User: The target is the endoribonuclease YbeY from Candidatus Amesbacteria. Which part of it does this nanobody face?

Target: MINTVIINELGYKVDRDGLLAAVEETIRSKGVKERTEIVISLVDEAEMKKLHKQYMETDETTDVLSFPLEFDRVYPDGITRLGDIAVCVPVAERQARENGRSIQEEINFLVRHGAMHLLGVHHE

Starting nanobody: QLQLVESGGGLVQAGGSMRLSCAASRNRPPNVVGWHRQAPGKQRELVAKIGIFVIVYADSVKGRFTISRDNTKNTVYLQMNSLKVEDTAVYYCAAKLYGEEGAYWGQGTQVTVSS

Modelled complex:
Amino acid sequence: MINTVIINELGYKVDRDGLLAAVEETIRSKGVKERTEIVISLVDEAEMKKLHKQYMETDETTDVLSFPLEFDRVYPDGITRLGDIAVCVPVAERQARENGRSIQEEINFLVRHGAMHLLGVHHE
Amino acid sequence: QLQLVESGGGLVQAGGSMRLSCAASRNRPPNVVGWHRQAPGKQRELVAKIGIFVIVYADSVKGRFTISRDNTKNTVYLQMNSLKVEDTAVYYCAAKLYGEEGAYWGQGTQVTVSS
């Protein structure tokens, strides 16, 4: 069972079902059977730059960041909370145009990448 | 290396309040900080954690406990209100830094709630 929380305070246009499917496919591809939760936040360039400065001590901005949140194994409620993924939508929009594909396809690609990173840290 | 120092524990009567602090030794704030507790004879359990985007509480403390962070002081707080005897435990702070796989754990602070 996979719970995906999407935070979209800026109101970007996104295919919510597509994002949920991308996460589920990624988690299942790694053979994860326990109940999981993952958070995706859609942010602008200013917020992404703040995240870099505050947590990575750089002023850069990127397309996606992932932040592992698990301290231990499965908690008493039986849910493994893999972490947070920040996707910079303006960067994704530029990359989609450059690559000749839809914004949603690009966002889904970035979300899969972030989820794979969280799964690698969590399941190694 | 990150060092975490918990403070603020002690003895309190049921119904009372207490605030725990977790100060981190580095300038760069952790991407996630969690409070865990372990009562005698029980497994350690998550009480609350604060990530970049979300705050998570255990069901047993929702509405009574509040986690917050002050990145200017590199400190995370757990405000505990309406304390119950079953809240008695050693409370541990844990944190993760971006780019590191392991978590850092504090030494713990005792909270004792008397009836």

Advisor: The site spans a helical patch around target Y55, strand residues including S41, F67 and D84, and a loop carrying L69, E70 and F71. All structures and binding effects here are computed predictions, with no measurements behind them. Numbering runs sequentially along each chain and follows no antibody scheme.

User: Binder V56, in CDR2, rests against target R81. What does V56L do?

Advisor: It is predicted to be harmless, with no clear gain. Leucine meets the same arginine, so the extra carbon seems to add little. The starting design remains the current lead.

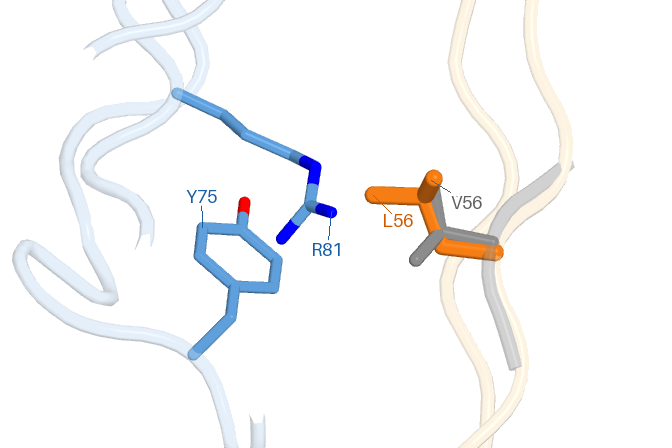
V56L near target Y75 and R81, with the old side chain gray, the new one orange and target residues blue. The close-ups each come from a single predicted structure, whose polar contacts are dashed; the description keeps to bonds found in a majority of the models.

User: Binder F53, also in CDR2, sits among target S41, L51, D84 and A86. How does F53L fare?

Advisor: This substitution is predicted to be harmful and is dropped. The variant cannot be placed reliably on the target, so its contacts are unknown. Leucine may fill that space less well than a broad, flat ring.

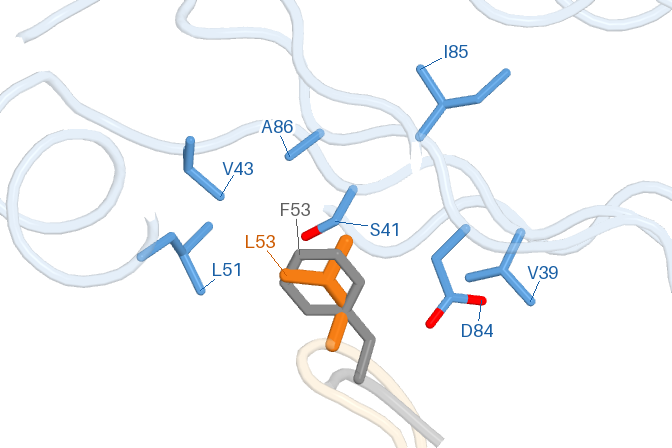
F53L with target residues including S41, L51, D84 and A86.

User: In CDR3, binder K96 hydrogen-bonds to the backbone of target E70 and lies against F71. What about K96W?

Advisor: Tryptophan is predicted to be harmful, so lysine stays. No dependable pose emerges, but a bulky, rigid ring plausibly struggles to replace a flexible chain with a charged tip.

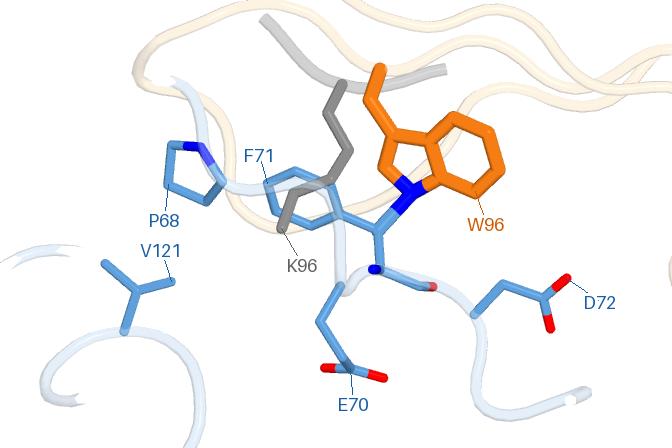
K96W beside target P68, E70, F71 and D72.

User: Binder V54, in CDR2, touches target V39. What happens with V54S?

Advisor: It is predicted to be very helpful, and this variant becomes the current lead. Serine hydrogen-bonds to target D84 through both its side chain and its backbone, and touches target L69. Binder K49 also reaches L69, while binder E101 no longer sits near the like-charged target E124. The likely main benefit is a small hydroxyl that partners the aspartate as valine cannot.

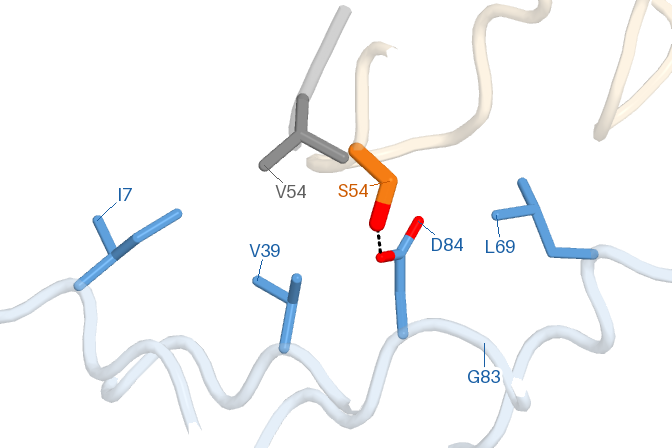
V54S with target V39, L69, G83 and D84.

User: Binder F53 now contacts target I7, S41, D84 and A86, and its backbone bonds to D84. How does F53H compare?

Advisor: The substitution is predicted to be harmful and is not kept. Histidine retains I7 and hydrogen-bonds to S41 and D84, but loses A86. The bonds from binder I52 to target D84 and from binder R69 to target Y55 also disappear. New polar contacts apparently do not repay the loss of a larger, hydrophobic ring.

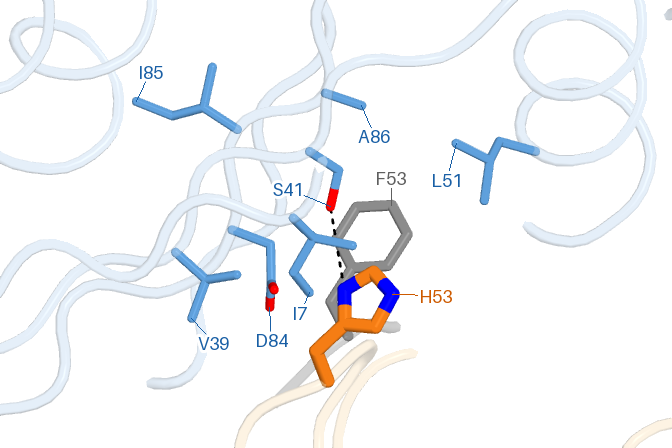
F53H among target residues including I7, S41, D84 and A86.

User: In CDR1, binder N31 only grazes target Y55, F67 and P68, while binder V32 meets target L69 and F71. What do N31Y and V32L do together?

Advisor: The pair is predicted to be helpful, and both join the current lead. Tyrosine settles against Y55, F67 and P68 and hydrogen-bonds to the P68 backbone. Leucine keeps valine's partners, although binder K49 and S54 lose touch with L69. Larger side chains probably cover this nonpolar surface better, but neither substitution can be credited alone.

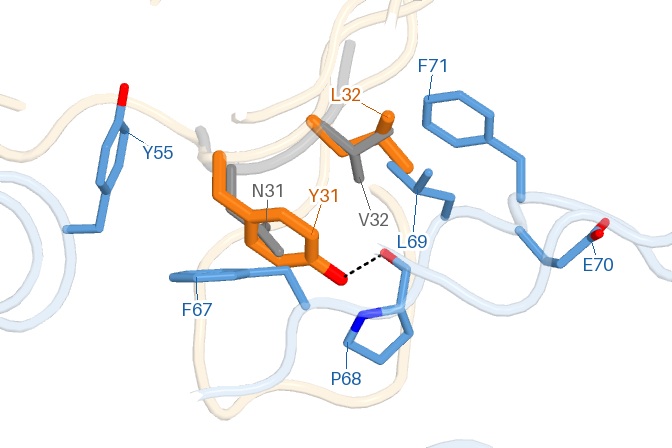
N31Y and V32L with target Y55, F67, P68, L69 and F71.

User: Binder I52, in CDR2, leans on target Y55 and F67, and its backbone bonds to target D84. What is the effect of I52P?

Advisor: Proline is predicted to be helpful and is carried forward. It keeps both aromatic contacts but gives up the backbone bond. Binder F53 trades target I7 for L51, and binder Y98 gains a bond to the backbone of target S66. Proline's restricted backbone may hold CDR2 in a shape that suits the site.

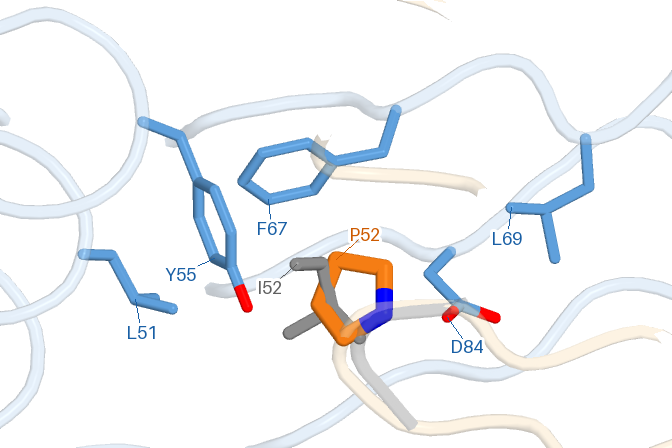
I52P near target L51, Y55, F67 and D84.

User: Binder P29, in CDR1, lies against target Q54 and Y55. And P29S?

Advisor: That is predicted to be harmless but no improvement, so the current lead keeps proline. Serine touches the same residues, though binder R28 loses some contact with target Y55 and M56, and binder Y98 loses its bond to target S66. The proline ring itself seems dispensable.

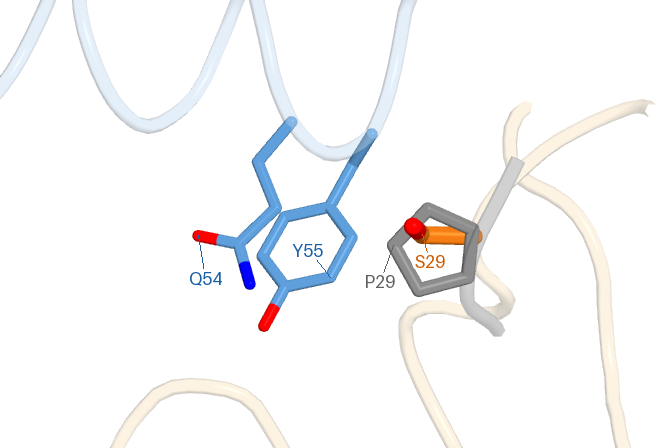
P29S beside target Q54 and Y55.

User: Binder S54 bonds to target D84 through side chain and backbone. What does S54G do?

Advisor: It is predicted to be very harmful, and serine stays. Glycine makes no lasting target contact. Binder F53 picks up target F67 but loses its backbone bond to D84, and binder P52 parts from target Y55. Removing the hydroxyl while adding flexibility may unsettle this whole stretch of CDR2.

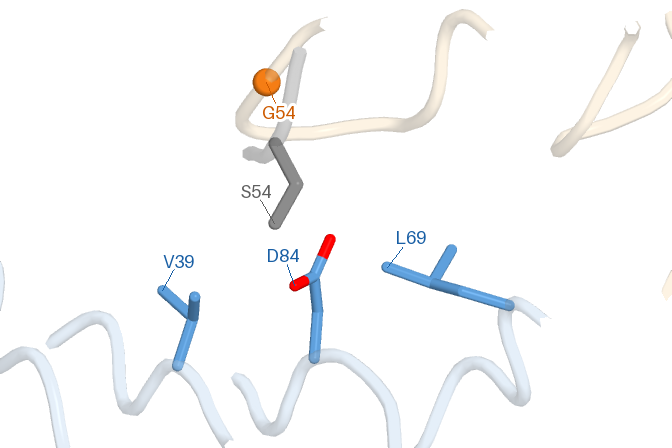
S54G with target V39, L69 and D84.

User: What if that same partner of target D84 becomes aspartate, as S54D?

Advisor: This variant is predicted to be harmful and is set aside. The serine's hydrogen bonds vanish, and a negative charge now sits close to D84. Repulsion in place of bonding is the likely cause.

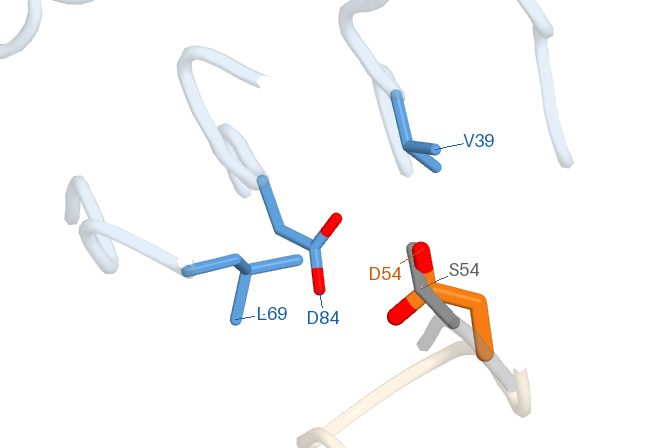
S54D with target V39, L69 and D84.

User: Binder P29 contacts target Q54 and Y55, and binder G34, also in CDR1, just brushes target F71. How about P29Q with G34F?

Advisor: Together they are predicted to be harmful, so neither is kept. Phenylalanine does rest on F71, but glutamine retains only Y55. Binder R28 also loses its hydrogen bond to Y55 and its contacts with Y55 and target M56. A looser hold on the helical patch may outweigh the added ring, though either substitution could be responsible.

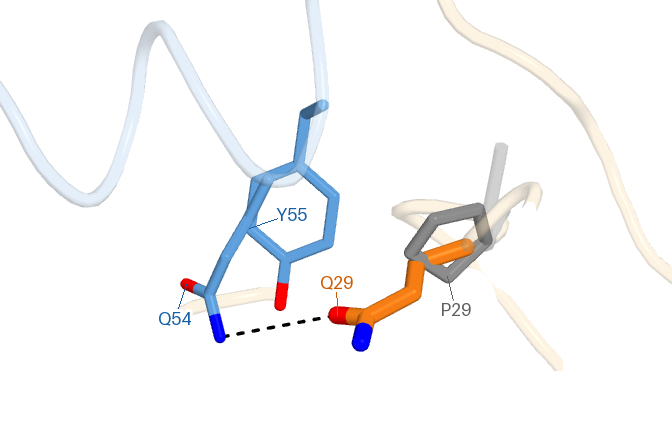
P29Q beside target Q54 and Y55.

User: Binder L32 sits against target L69 and F71. What comes of L32F?

Advisor: The prediction is that it is harmful, and leucine stays. The ring keeps L69 and reaches target F67, P68, G83 and D84, but leaves F71. Binder K49 also loses F71, and the bonds from binder K49 and K96 to the target loop's backbone break. The larger side chain seems to find its new neighbours at the expense of the grip on that loop.

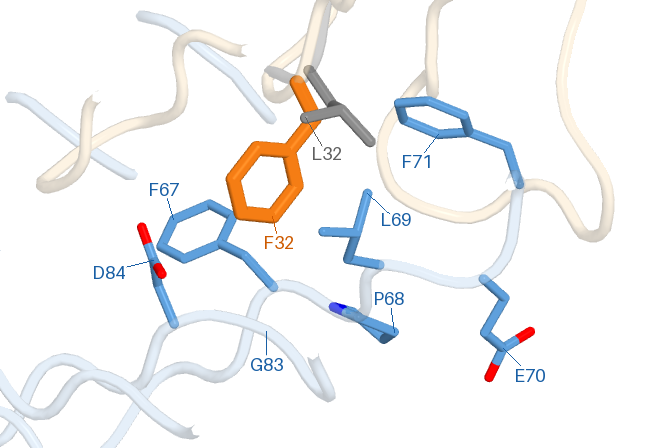
L32F among target F67, P68, L69, F71, G83 and D84.

User: Binder R28 bonds to the backbone of target Y55 and lies along Y55, M56 and E57, while binder P29 meets target Q54 and Y55. What do R28L and P29G do?

Advisor: This combination is predicted to be very harmful and is discarded. Its position on the target is too uncertain to read contacts from. Leucine lacks arginine's reach and hydrogen-bonding groups, and glycine may loosen CDR1, but their effects cannot be separated.

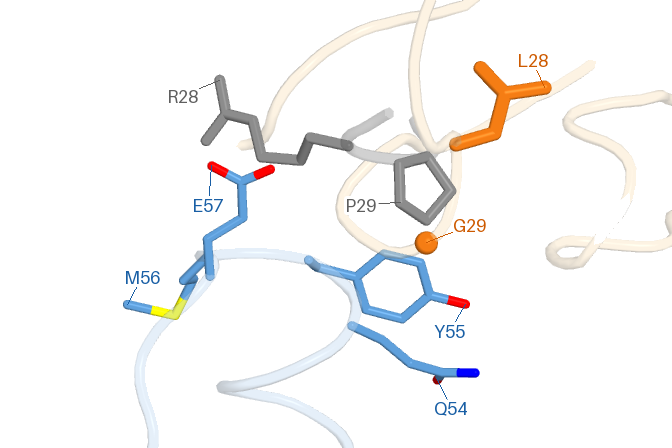
R28L and P29G, laid onto the earlier design's pose, with target Q54, Y55, M56 and E57.

User: Binder K49, in CDR2, bonds to the backbone of target L69 and touches F71. How does K49Y turn out?

Advisor: It is predicted to be helpful and enters the current lead. Tyrosine preserves both interactions and also lies against target L69 and P76. Nearby, binder L46 gains target F71 and V74, and binder L32 gains target E70. A ring tipped with a hydroxyl probably suits this loop by covering nonpolar surface while still bonding to the backbone.

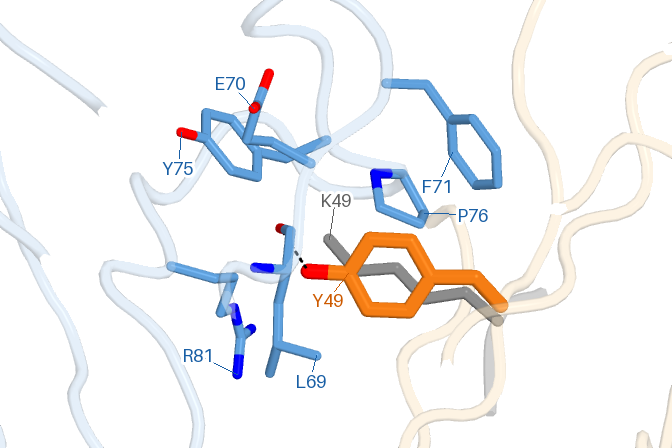
K49Y with target residues including L69, E70, F71 and P76.

User: In this lead, binder S54 still bonds to target D84. What does S54V do here?

Advisor: Returning to valine is predicted to be harmful, so serine is retained. Valine touches target V39 but makes no bond to D84, and binder E101 again approaches the like-charged target E124. This supports the idea that serine's hydrogen bonds matter even with the other substitutions present.

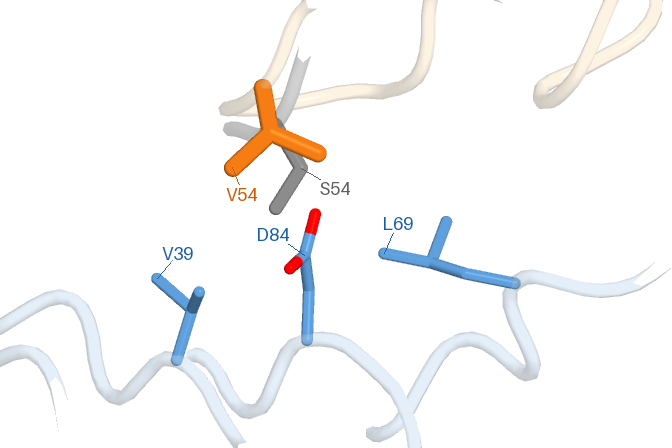
S54V with target V39, L69 and D84.

User: Binder K96 now forms a salt bridge with target E70, besides bonding to its backbone and touching F71. What about K96Y?

Advisor: Tyrosine here is predicted to be harmful, leaving the current lead unchanged. It keeps the backbone bond and contacts E70 and F71, but cannot form the salt bridge. Binder Y49 also loses its bond to target L69, and binder L46 loses target F71 and V74. As with tryptophan, lost charge and added bulk may both contribute.

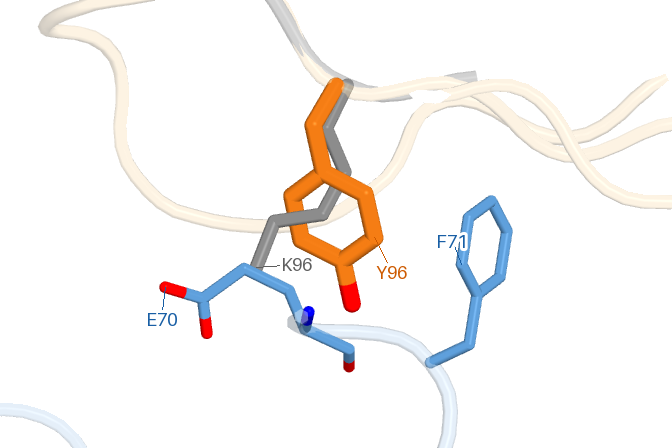
K96Y beside target E70 and F71.

User: Which design comes out best overall?

Advisor: The variant carrying N31Y, V32L, K49Y, I52P and V54S, which is predicted to bind far better than the start.

Its sequence: QLQLVESGGGLVQAGGSMRLSCAASRNRPPYLVGWHRQAPGKQRELVAYIGPFSIVYADSVKGRFTISRDNTKNTVYLQMNSLKVEDTAVYYCAAKLYGEEGAYWGQGTQVTVSS

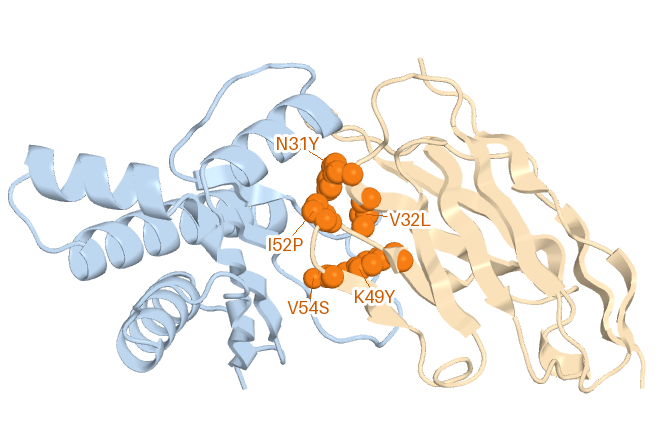
The whole final complex, with the target pale blue, the binder pale orange and side chains that differ from the start as orange spheres.

User: What does this target want from a binder?

Advisor: At the target's strands, the predictions favor a small hydrogen-bond donor at binder position 54, where serine pairs with target D84. Beside it they favor phenylalanine at 53 and proline at 52, which rests on target Y55 and F67.

Along the target loop around F71, they favor nonpolar coverage with polar anchors: binder Y49 bonding to the backbone, and a positive K96 pairing with target E70. Binder Y31 and L32, favored as a pair, extend that coverage toward the helical patch, where binder R28 appears worth keeping, although it is never changed alone.

Binder position 56 tolerates leucine and 29 tolerates serine. The predictions disfavor glycine, valine or aspartate at 54, leucine or histidine at 53, phenylalanine at 32 and large aromatics at 96, along with the pairs R28L with P29G and P29Q with G34F. Added bulk appears to pay when it preserves the hydrogen bonds and charge pairing around it.